Researcher: The target is a lipocalin-like domain-containing protein from an Armatimonadota bacterium.

Target sequence: MSSESSHSVAGGWLGAYYFESRTRTPVRFEASFARLTDAEGNGERFGGSILDDEGGSGSAVVSHGVQQGNFVRFVKVPNPPAPGLFPANYVGTLSEDGRVITGHWKITLGESRRSRAREIVGTWEARRLWHADESETGQEAEAERELTTVG

Starting minibinder: MKVEVREENGQKVFIITYKKSDTVEELEKGFQEFIRLVLEAFPNVPKQSINSMRHFFKQDVEPDPKGLDLFLAVIEQFLMGLGAKLVDIVEN

The two are predicted to dock like this:
């Protein structure tokens, strides 16, 4: 496992997102990120899947995921696509210990006869449930210890 | 808020008429009628699409009826995804 200045975003995450104007009910989600290795072995890019709780998009895929140090960005794309489910741009910052991401999201609605393009914005946070680090498959005890420190 | 559906050249046109003085309760009743008419015209709309629209209403309109303007933009994009059209009319 890499223990230096930045941790891979790869792994499992439990999070929530919030609309900018509201504090009523967050949409909770579970995400799994996986490193994508290109032909040159560059692991900066990632993919994944997201499952929203009620009120969200349901199932979604991670598109155009990029991690540079502690910064992450991706597009959350509803899958399957459907009317009223919108792709959202996510940006975030990974904590130094690699256990938390916080950030912002944005949906850009297209221009219409009625108005110019509009944006719906909000915030998000996620706590890591597990690392995709394959240091050892028999490290369930250490993984449990890590999970018990997540609040 | 009132909702009706017409057809023009094979395309469904949803007409939403509302007042700036409409209360959240009045807007919610209109939104429920909107959903009913959507399902009548497009019975195969995925459940997640309907849930998403309800969530946007809860986030944009329930806290403040003035949020209806943003929500109408969401409705327009939703209807365009169904091949339909929105016409909104504000009354005094």

Modeller: All structures and binding effects here are predicted by computation, not measured.

Researcher: The first candidate is K85->I, in the binder's third strand, where the lysine has no lasting contact with the target. How does it compare with the starting design, our baseline?

Modeller: It ranks worse. The isoleucine makes no lasting contact either, but the pose shifts. Binder N51 gains contacts with target G55 and G56, while binder H55 loses target V27 and binder F56 loses target F19. That lost packing may be the cost, though why the pose moves is unclear.

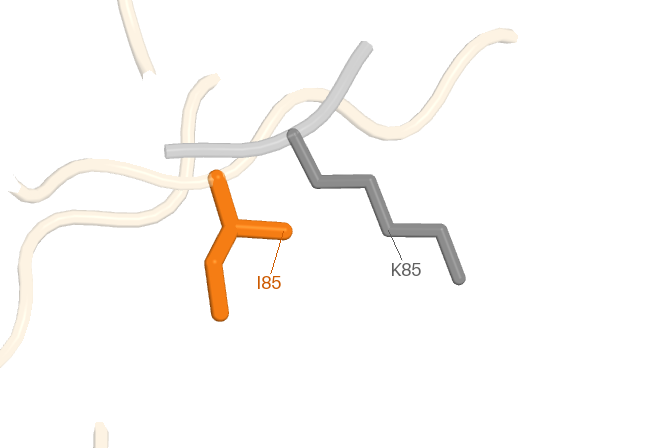
Binder K85->I, with no target residue near enough to draw; close-ups show old side chains in gray, new ones in orange and target residues in blue. Throughout, dashed lines are the polar contacts of just the one model drawn; the text follows the consensus of the predictions, so the two can differ.

Researcher: What about P46->L, Q48->R, L70->F and Q77->Y together? Loop residue P46 grazes target A82, and Q48 in helix 2 grazes target G56 to G58 and L85. In helix 3, L70 rests on target R118 and I120, while Q77 lies against target F86 and L109 and hydrogen-bonds to the G110 backbone.

Modeller: Predicted affinity is far lower, and no reliable binding arrangement emerges. Larger rings at 70 and 77 might crowd the interface, but no single mutation can be blamed.

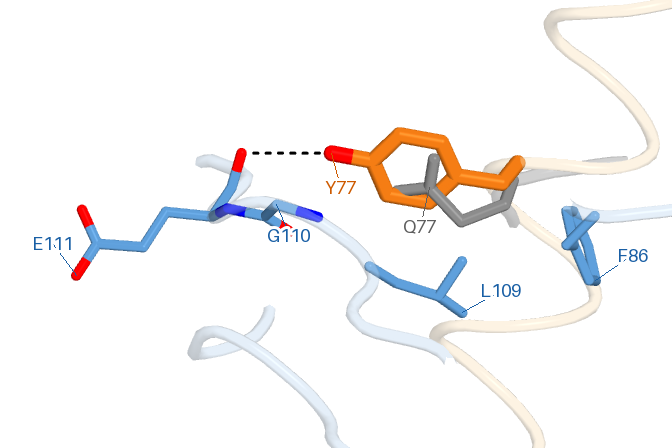
Binder Q77->Y beside target F86, L109, G110 and E111.

Researcher: Consider P63->Q, L82->F, L86->E and D88->Y. Loop residue P63 brushes target R22, and L82 in helix 3 sits on target P83. In strand 3, L86 brushes target R113 and D88 forms a salt bridge with target R114.

Modeller: This candidate comes out far behind in the prediction, with its placement uncertain. Tyrosine cannot replace the aspartate's negative charge opposite R114, which is one plausible cause among several.

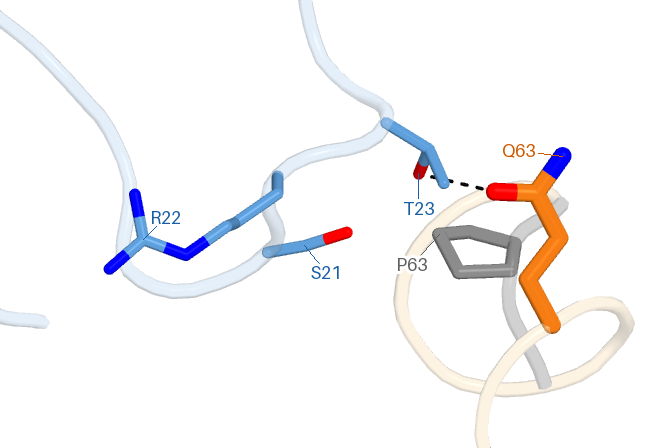
Binder P63->Q near target S21, R22 and T23.

Researcher: And S49->M alone? This helix 2 serine hydrogen-bonds to the backbone of target P83.

Modeller: It ranks far lower, and the binder has no dependable pose. Methionine lacks the hydroxyl and is much longer, so I infer that this spot against the target's loop suits a small hydrogen-bonding side chain.

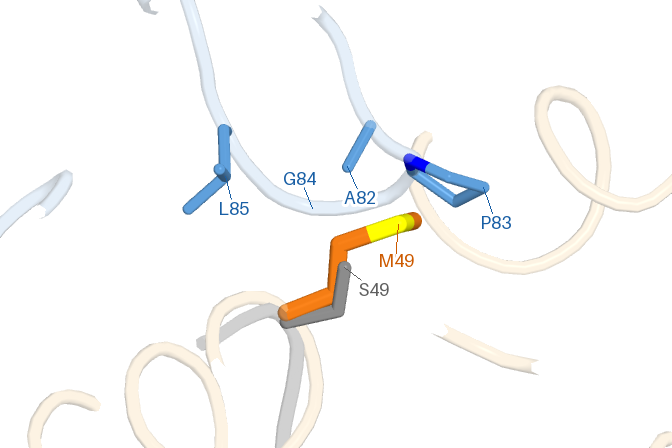
Binder S49->M, laid onto the baseline's pose, beside target A82, P83, G84 and L85.

Researcher: Suppose we combine P63->E with Q77->M. The proline only skims target R22, whereas the glutamine contacts target F86 and L109 and bonds to the G110 backbone.

Modeller: The pair ranks much worse. E63 touches and hydrogen-bonds to target T23. M77 fits against target F86, L109 and G110 but loses the backbone hydrogen bond. That loss could matter, as could giving up proline's stiffness in the binder loop.

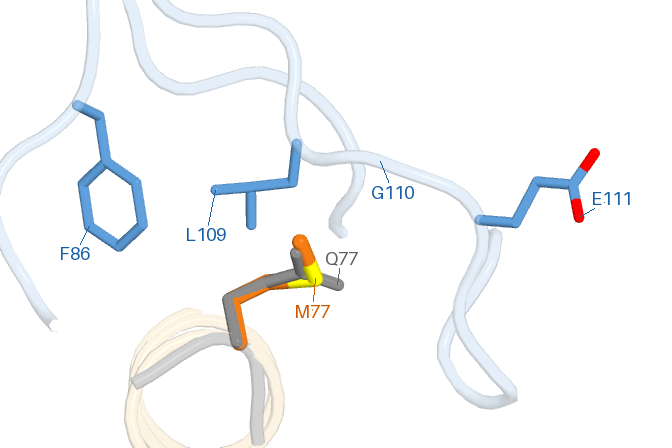
Binder Q77->M with target F86, L109, G110 and E111.

Researcher: How do F56->G and L82->Y fare? F56, in helix 2, nestles among target F19, F86 and I120, and L82 leans on target P83.

Modeller: They fall far behind in the prediction, without a trustworthy pose. Glycine removes the side chain from a hydrophobic patch and tends to destabilize helices. That seems a likely cause, though the tyrosine may contribute.

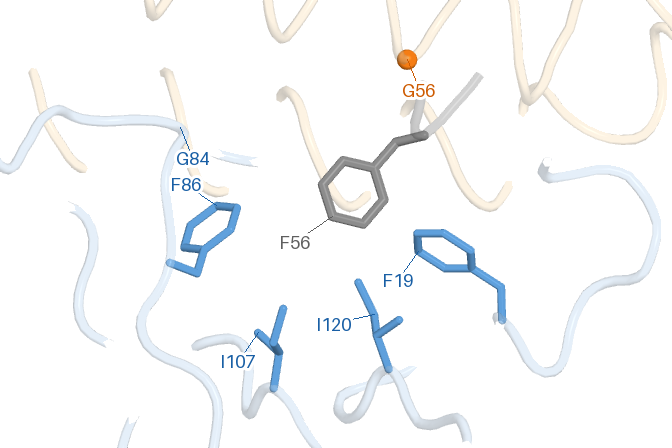
Binder F56->G facing target F19, G84, F86, I107 and I120.

Researcher: Take Y18->E and F78->Y. Y18, in strand 2, has no persistent target contact, and F78, in helix 3, covers target P83 and G84.

Modeller: Predicted affinity is much lower. E18 stays out of contact and Y78 keeps the same partners, yet binder H55 and F56 both lose target F19, despite a new salt bridge from binder D60 to target R118. Either the added hydroxyl or a charge disturbing the binder's fold might unseat helix 2.

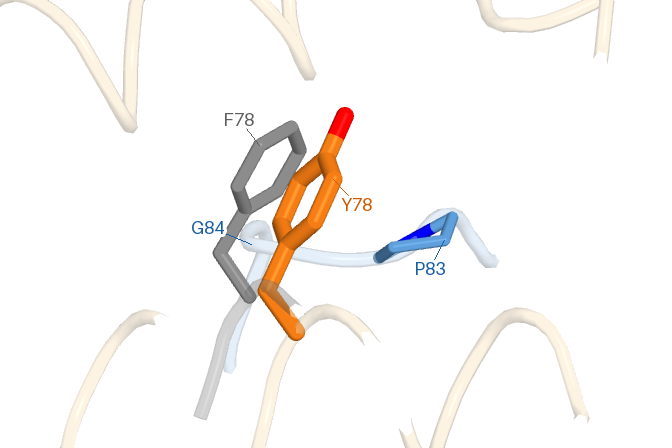
Binder F78->Y against target P83 and G84.

Researcher: What happens with F56->L and F78->A? The first ring contacts target F19, F86 and I120, the second target P83 and G84.

Modeller: The candidate ranks far worse, and its position on the target is unresolved. Shrinking both side chains may remove too much hydrophobic surface, but their effects can't be separated here.

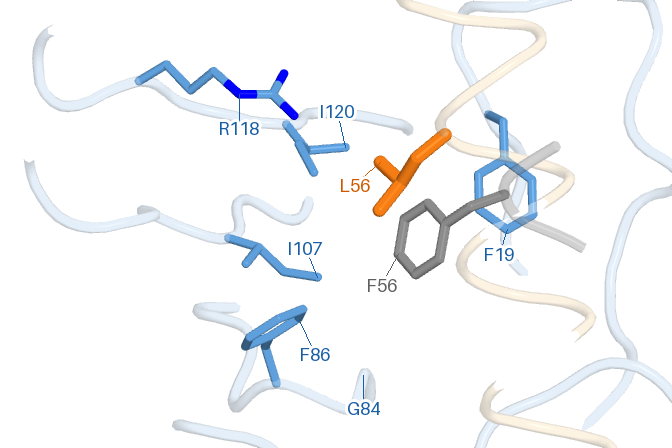
Binder F56->L near target F19, F86, R118 and I120.

Researcher: Now A73->T, in helix 3. The alanine only just reaches target L109 and R118.

Modeller: It comes out ahead in the prediction and becomes the baseline. Threonine settles against L109 and R118 and hydrogen-bonds to target R114 and R118. Binder M53 also picks up target G84. The site mixes a greasy side chain with arginines, so a residue carrying both a methyl and a hydroxyl plausibly serves it better than alanine.

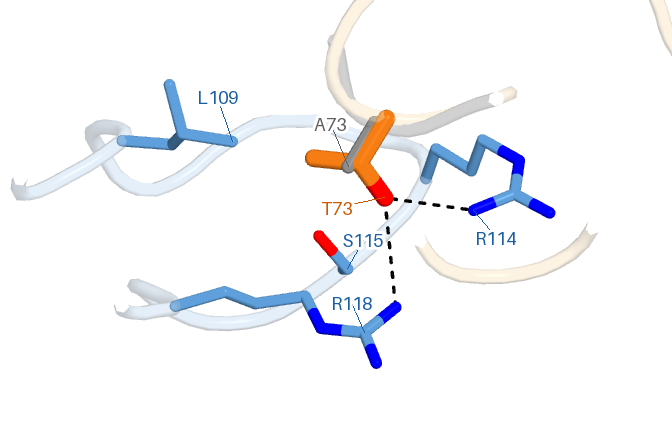
Binder A73->T among target L109, R114, S115 and R118.

Researcher: With that threonine in place, what does L70->V do? The leucine spans target R118 and I120.

Modeller: It ranks lower. Valine still reaches I120 but loses R118, and binder M53 slips off target G84. Leucine's extra length probably lets it cover both partners, and valine is also less suited to a helix.

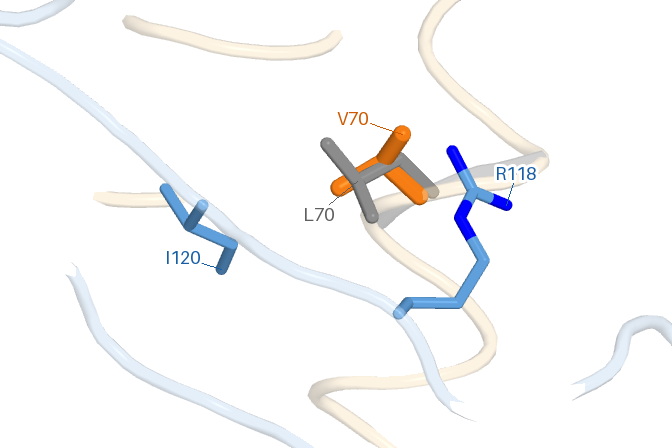
Binder L70->V beside target R118 and I120.

Researcher: Here are Q32->N, S52->N, Q77->H and K85->I together. Q32, in helix 1, has no regular target contact. S52, in helix 2, bonds to the target G84 backbone. Q77 contacts target F86 and L109 and bonds to G110. In this baseline, K85 lies near the similarly charged target R113.

Modeller: Predicted affinity is higher, so all four carry forward. N52 keeps the G84 bond and adds packing with target L85. H77 keeps the glutamine's contacts, including the backbone bond, and also lies against G110. I85 grazes R113, and N32 stays out of contact. Adding packing while preserving hydrogen bonds may explain the gain, but no one mutation earns the credit. K85->I alone ranked worse in the starting design.

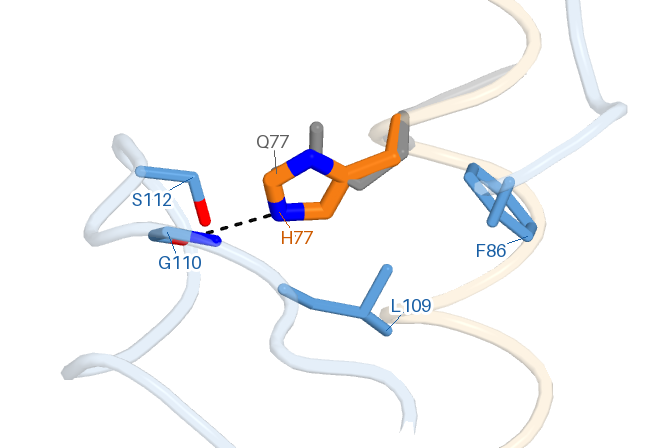
Binder Q77->H with target F86, L109, G110 and S112.

Researcher: What of M53->Q and D60->S, both in helix 2? M53 now rests on target G84 and F86, while D60 holds no steady contact.

Modeller: The ranking is about the same, so the baseline stays. Q53 hydrogen-bonds to the G84 backbone, and binder N52 switches from there to the target G55 backbone. S60 makes no lasting contact, and binder V74 loses target F86. New polar contacts may roughly offset what is lost.

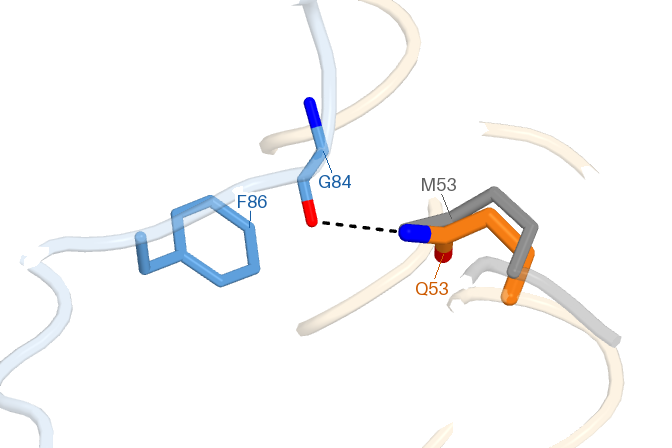
Binder M53->Q beside target G84 and F86.

Researcher: Try H55->Y with F78->I. H55, in helix 2, touches target F19, V27 and G55, and F78 lies over target P83 and G84.

Modeller: That ranks far lower. Y55 keeps G55 but trades F19 and V27 for target R24, while I78 retains its partners. Binder F56 also loses F19, and binder M53 loses target G84 and F86. Helix 2 appears to lose its hold on the hydrophobic patch, though either mutation could be responsible.

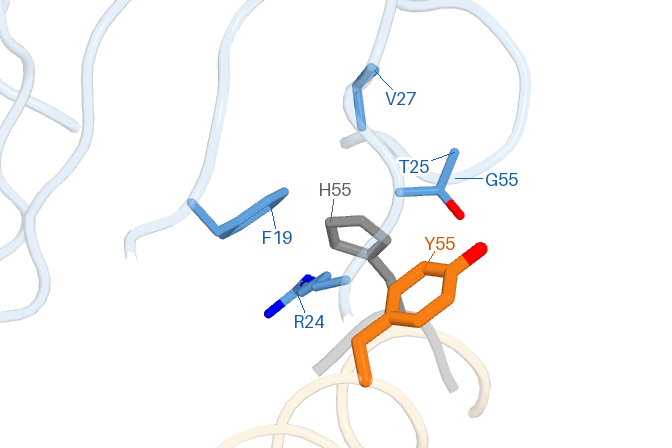
Binder H55->Y near target F19, R24, T25, V27 and G55.

Researcher: And F56->L paired with D60->L? F56 sits among target F19, F86 and I120, and D60, a helical turn away, has no stable partner.

Modeller: This pair ranks better and becomes the baseline. L56 contacts F19 and F86, while L60 contacts F19 and I120, although binder M53 loses its packing. The leucines share the patch the ring covered, and an unpaired charge is gone, which probably suits that oily surface. F56->L also appeared in a candidate that fell far behind, so its partner mutations and surroundings seem to matter.

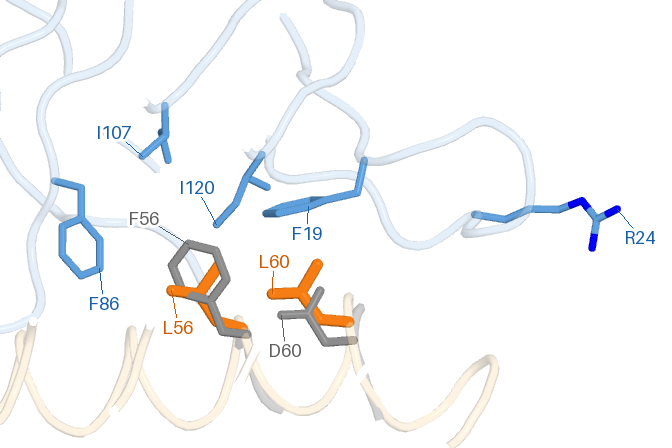
Binder F56->L and D60->L facing target F19, F86 and I120.

Researcher: How about Q48->Y and E76->Q? Q48 now bonds to the target G56 backbone and lies along S57, G58 and L85. E76, in helix 3, leans on target R114 and hydrogen-bonds to its backbone and to target S112.

Modeller: The candidate comes out behind in the prediction. Y48 merely brushes L85, Q76 keeps only the R114 packing, and binder H55 loses target V27. Both positions give up hydrogen bonds, and 76 loses a negative charge beside an arginine-rich loop, so either could account for the drop.

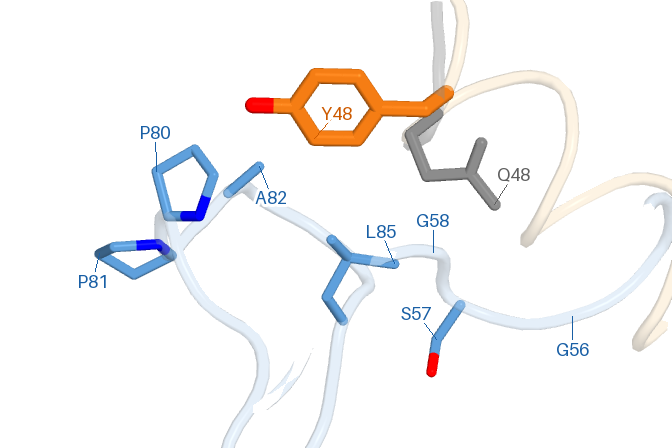
Binder Q48->Y near target G56, S57, G58 and L85.

Researcher: Consider N52->S and L56->Q. N52 bonds to the target G84 backbone and touches L85, while L56 contacts target F19 and F86.

Modeller: Predicted affinity is essentially unchanged, and neither is kept. S52 makes only glancing contacts, Q56 holds F19 alone, and binder L60 loses target I120. Meanwhile binder N51 gains a hydrogen bond to target E54, and binder H55 reaches target T25. Those gains may compensate, so leucine at 56 doesn't look indispensable.

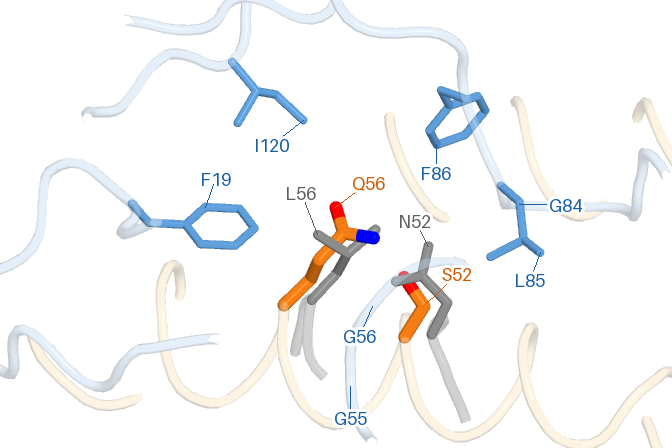
Binder N52->S and L56->Q with target F19, G84, L85 and F86.

Researcher: What about N44->D, N51->K, T73->D and I85->R? Neither N44, in a loop, nor N51, in helix 2, has a steady contact. T73 rests on target L109 and R118 and bonds to R114, and I85 skims target R113.

Modeller: It ranks level with the baseline, which stands. D73 forms salt bridges with R114 and R118 and a hydrogen bond to target S115, but loses L109. R85 puts positive charge near R113, and D44 and K51 stay out of contact. Charge pairing at 73 may be balanced by lost packing or by the other mutations.

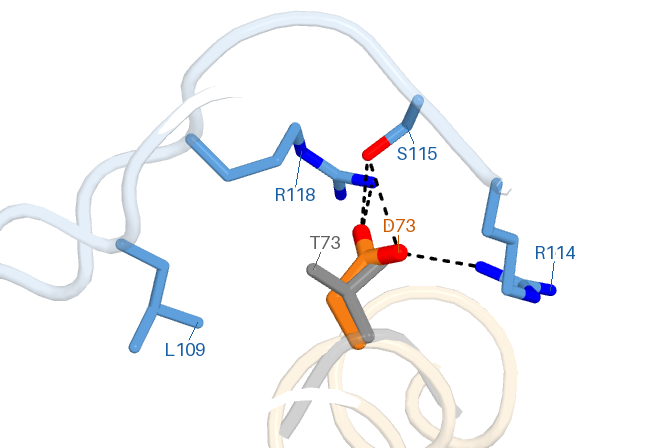
Binder T73->D among target L109, R114, S115 and R118.

Researcher: And I85->K by itself? The isoleucine has only a light contact with target R113.

Modeller: The prediction hardly moves, so isoleucine stays. Lysine lies against R113 despite their like charges, and packing may offset repulsion. This suggests position 85 contributed little to the earlier gain from four mutations.

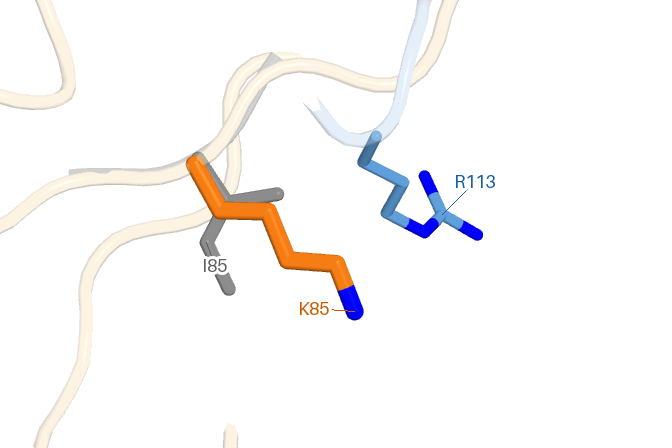
Binder I85->K beside target R113.

Researcher: Which design is best overall?

Modeller: The one carrying Q32->N, S52->N, F56->L, D60->L, A73->T, Q77->H and K85->I. It ranks far better than the start, with a confidently predicted interface.

Its sequence: MKVEVREENGQKVFIITYKKSDTVEELEKGFNEFIRLVLEAFPNVPKQSINNMRHLFKQLVEPDPKGLDLFLTVIEHFLMGLGAILVDIVEN

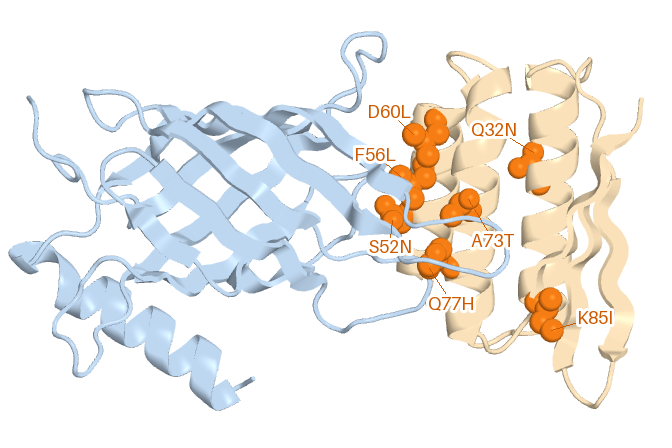
The final complex, with the target pale blue, the binder pale orange and side chains that differ from the start as orange spheres.

Researcher: So what does this target want from a binder?

Modeller: The predictions favor hydrophobic cover from helices 2 and 3 over target F19, F86 and I120. Binder H55, L56, L60, L70 and V74 supply it, with leucine preferred to valine at 70. Binder F78 and L82 cover target P83.

Around that patch, they favor hydrogen bonds to the target's loop backbone: binder Q48 to G56, a small S49 to P83, N52 to G84 and H77 to G110. Target R114 and R118 are met by binder D69, with acidic E76 and D88 also at R114. Between the arginines and L109, position 73 suits a small polar residue such as threonine, and aspartate appears tolerated.

The predictions argue against methionine at 49 and against changes that pull helix 2 off F19. Glycine at 56, replacements for F78 and tyrosine at 48, 55 or 77 also warrant caution, though each ranked lower only in combination with other mutations.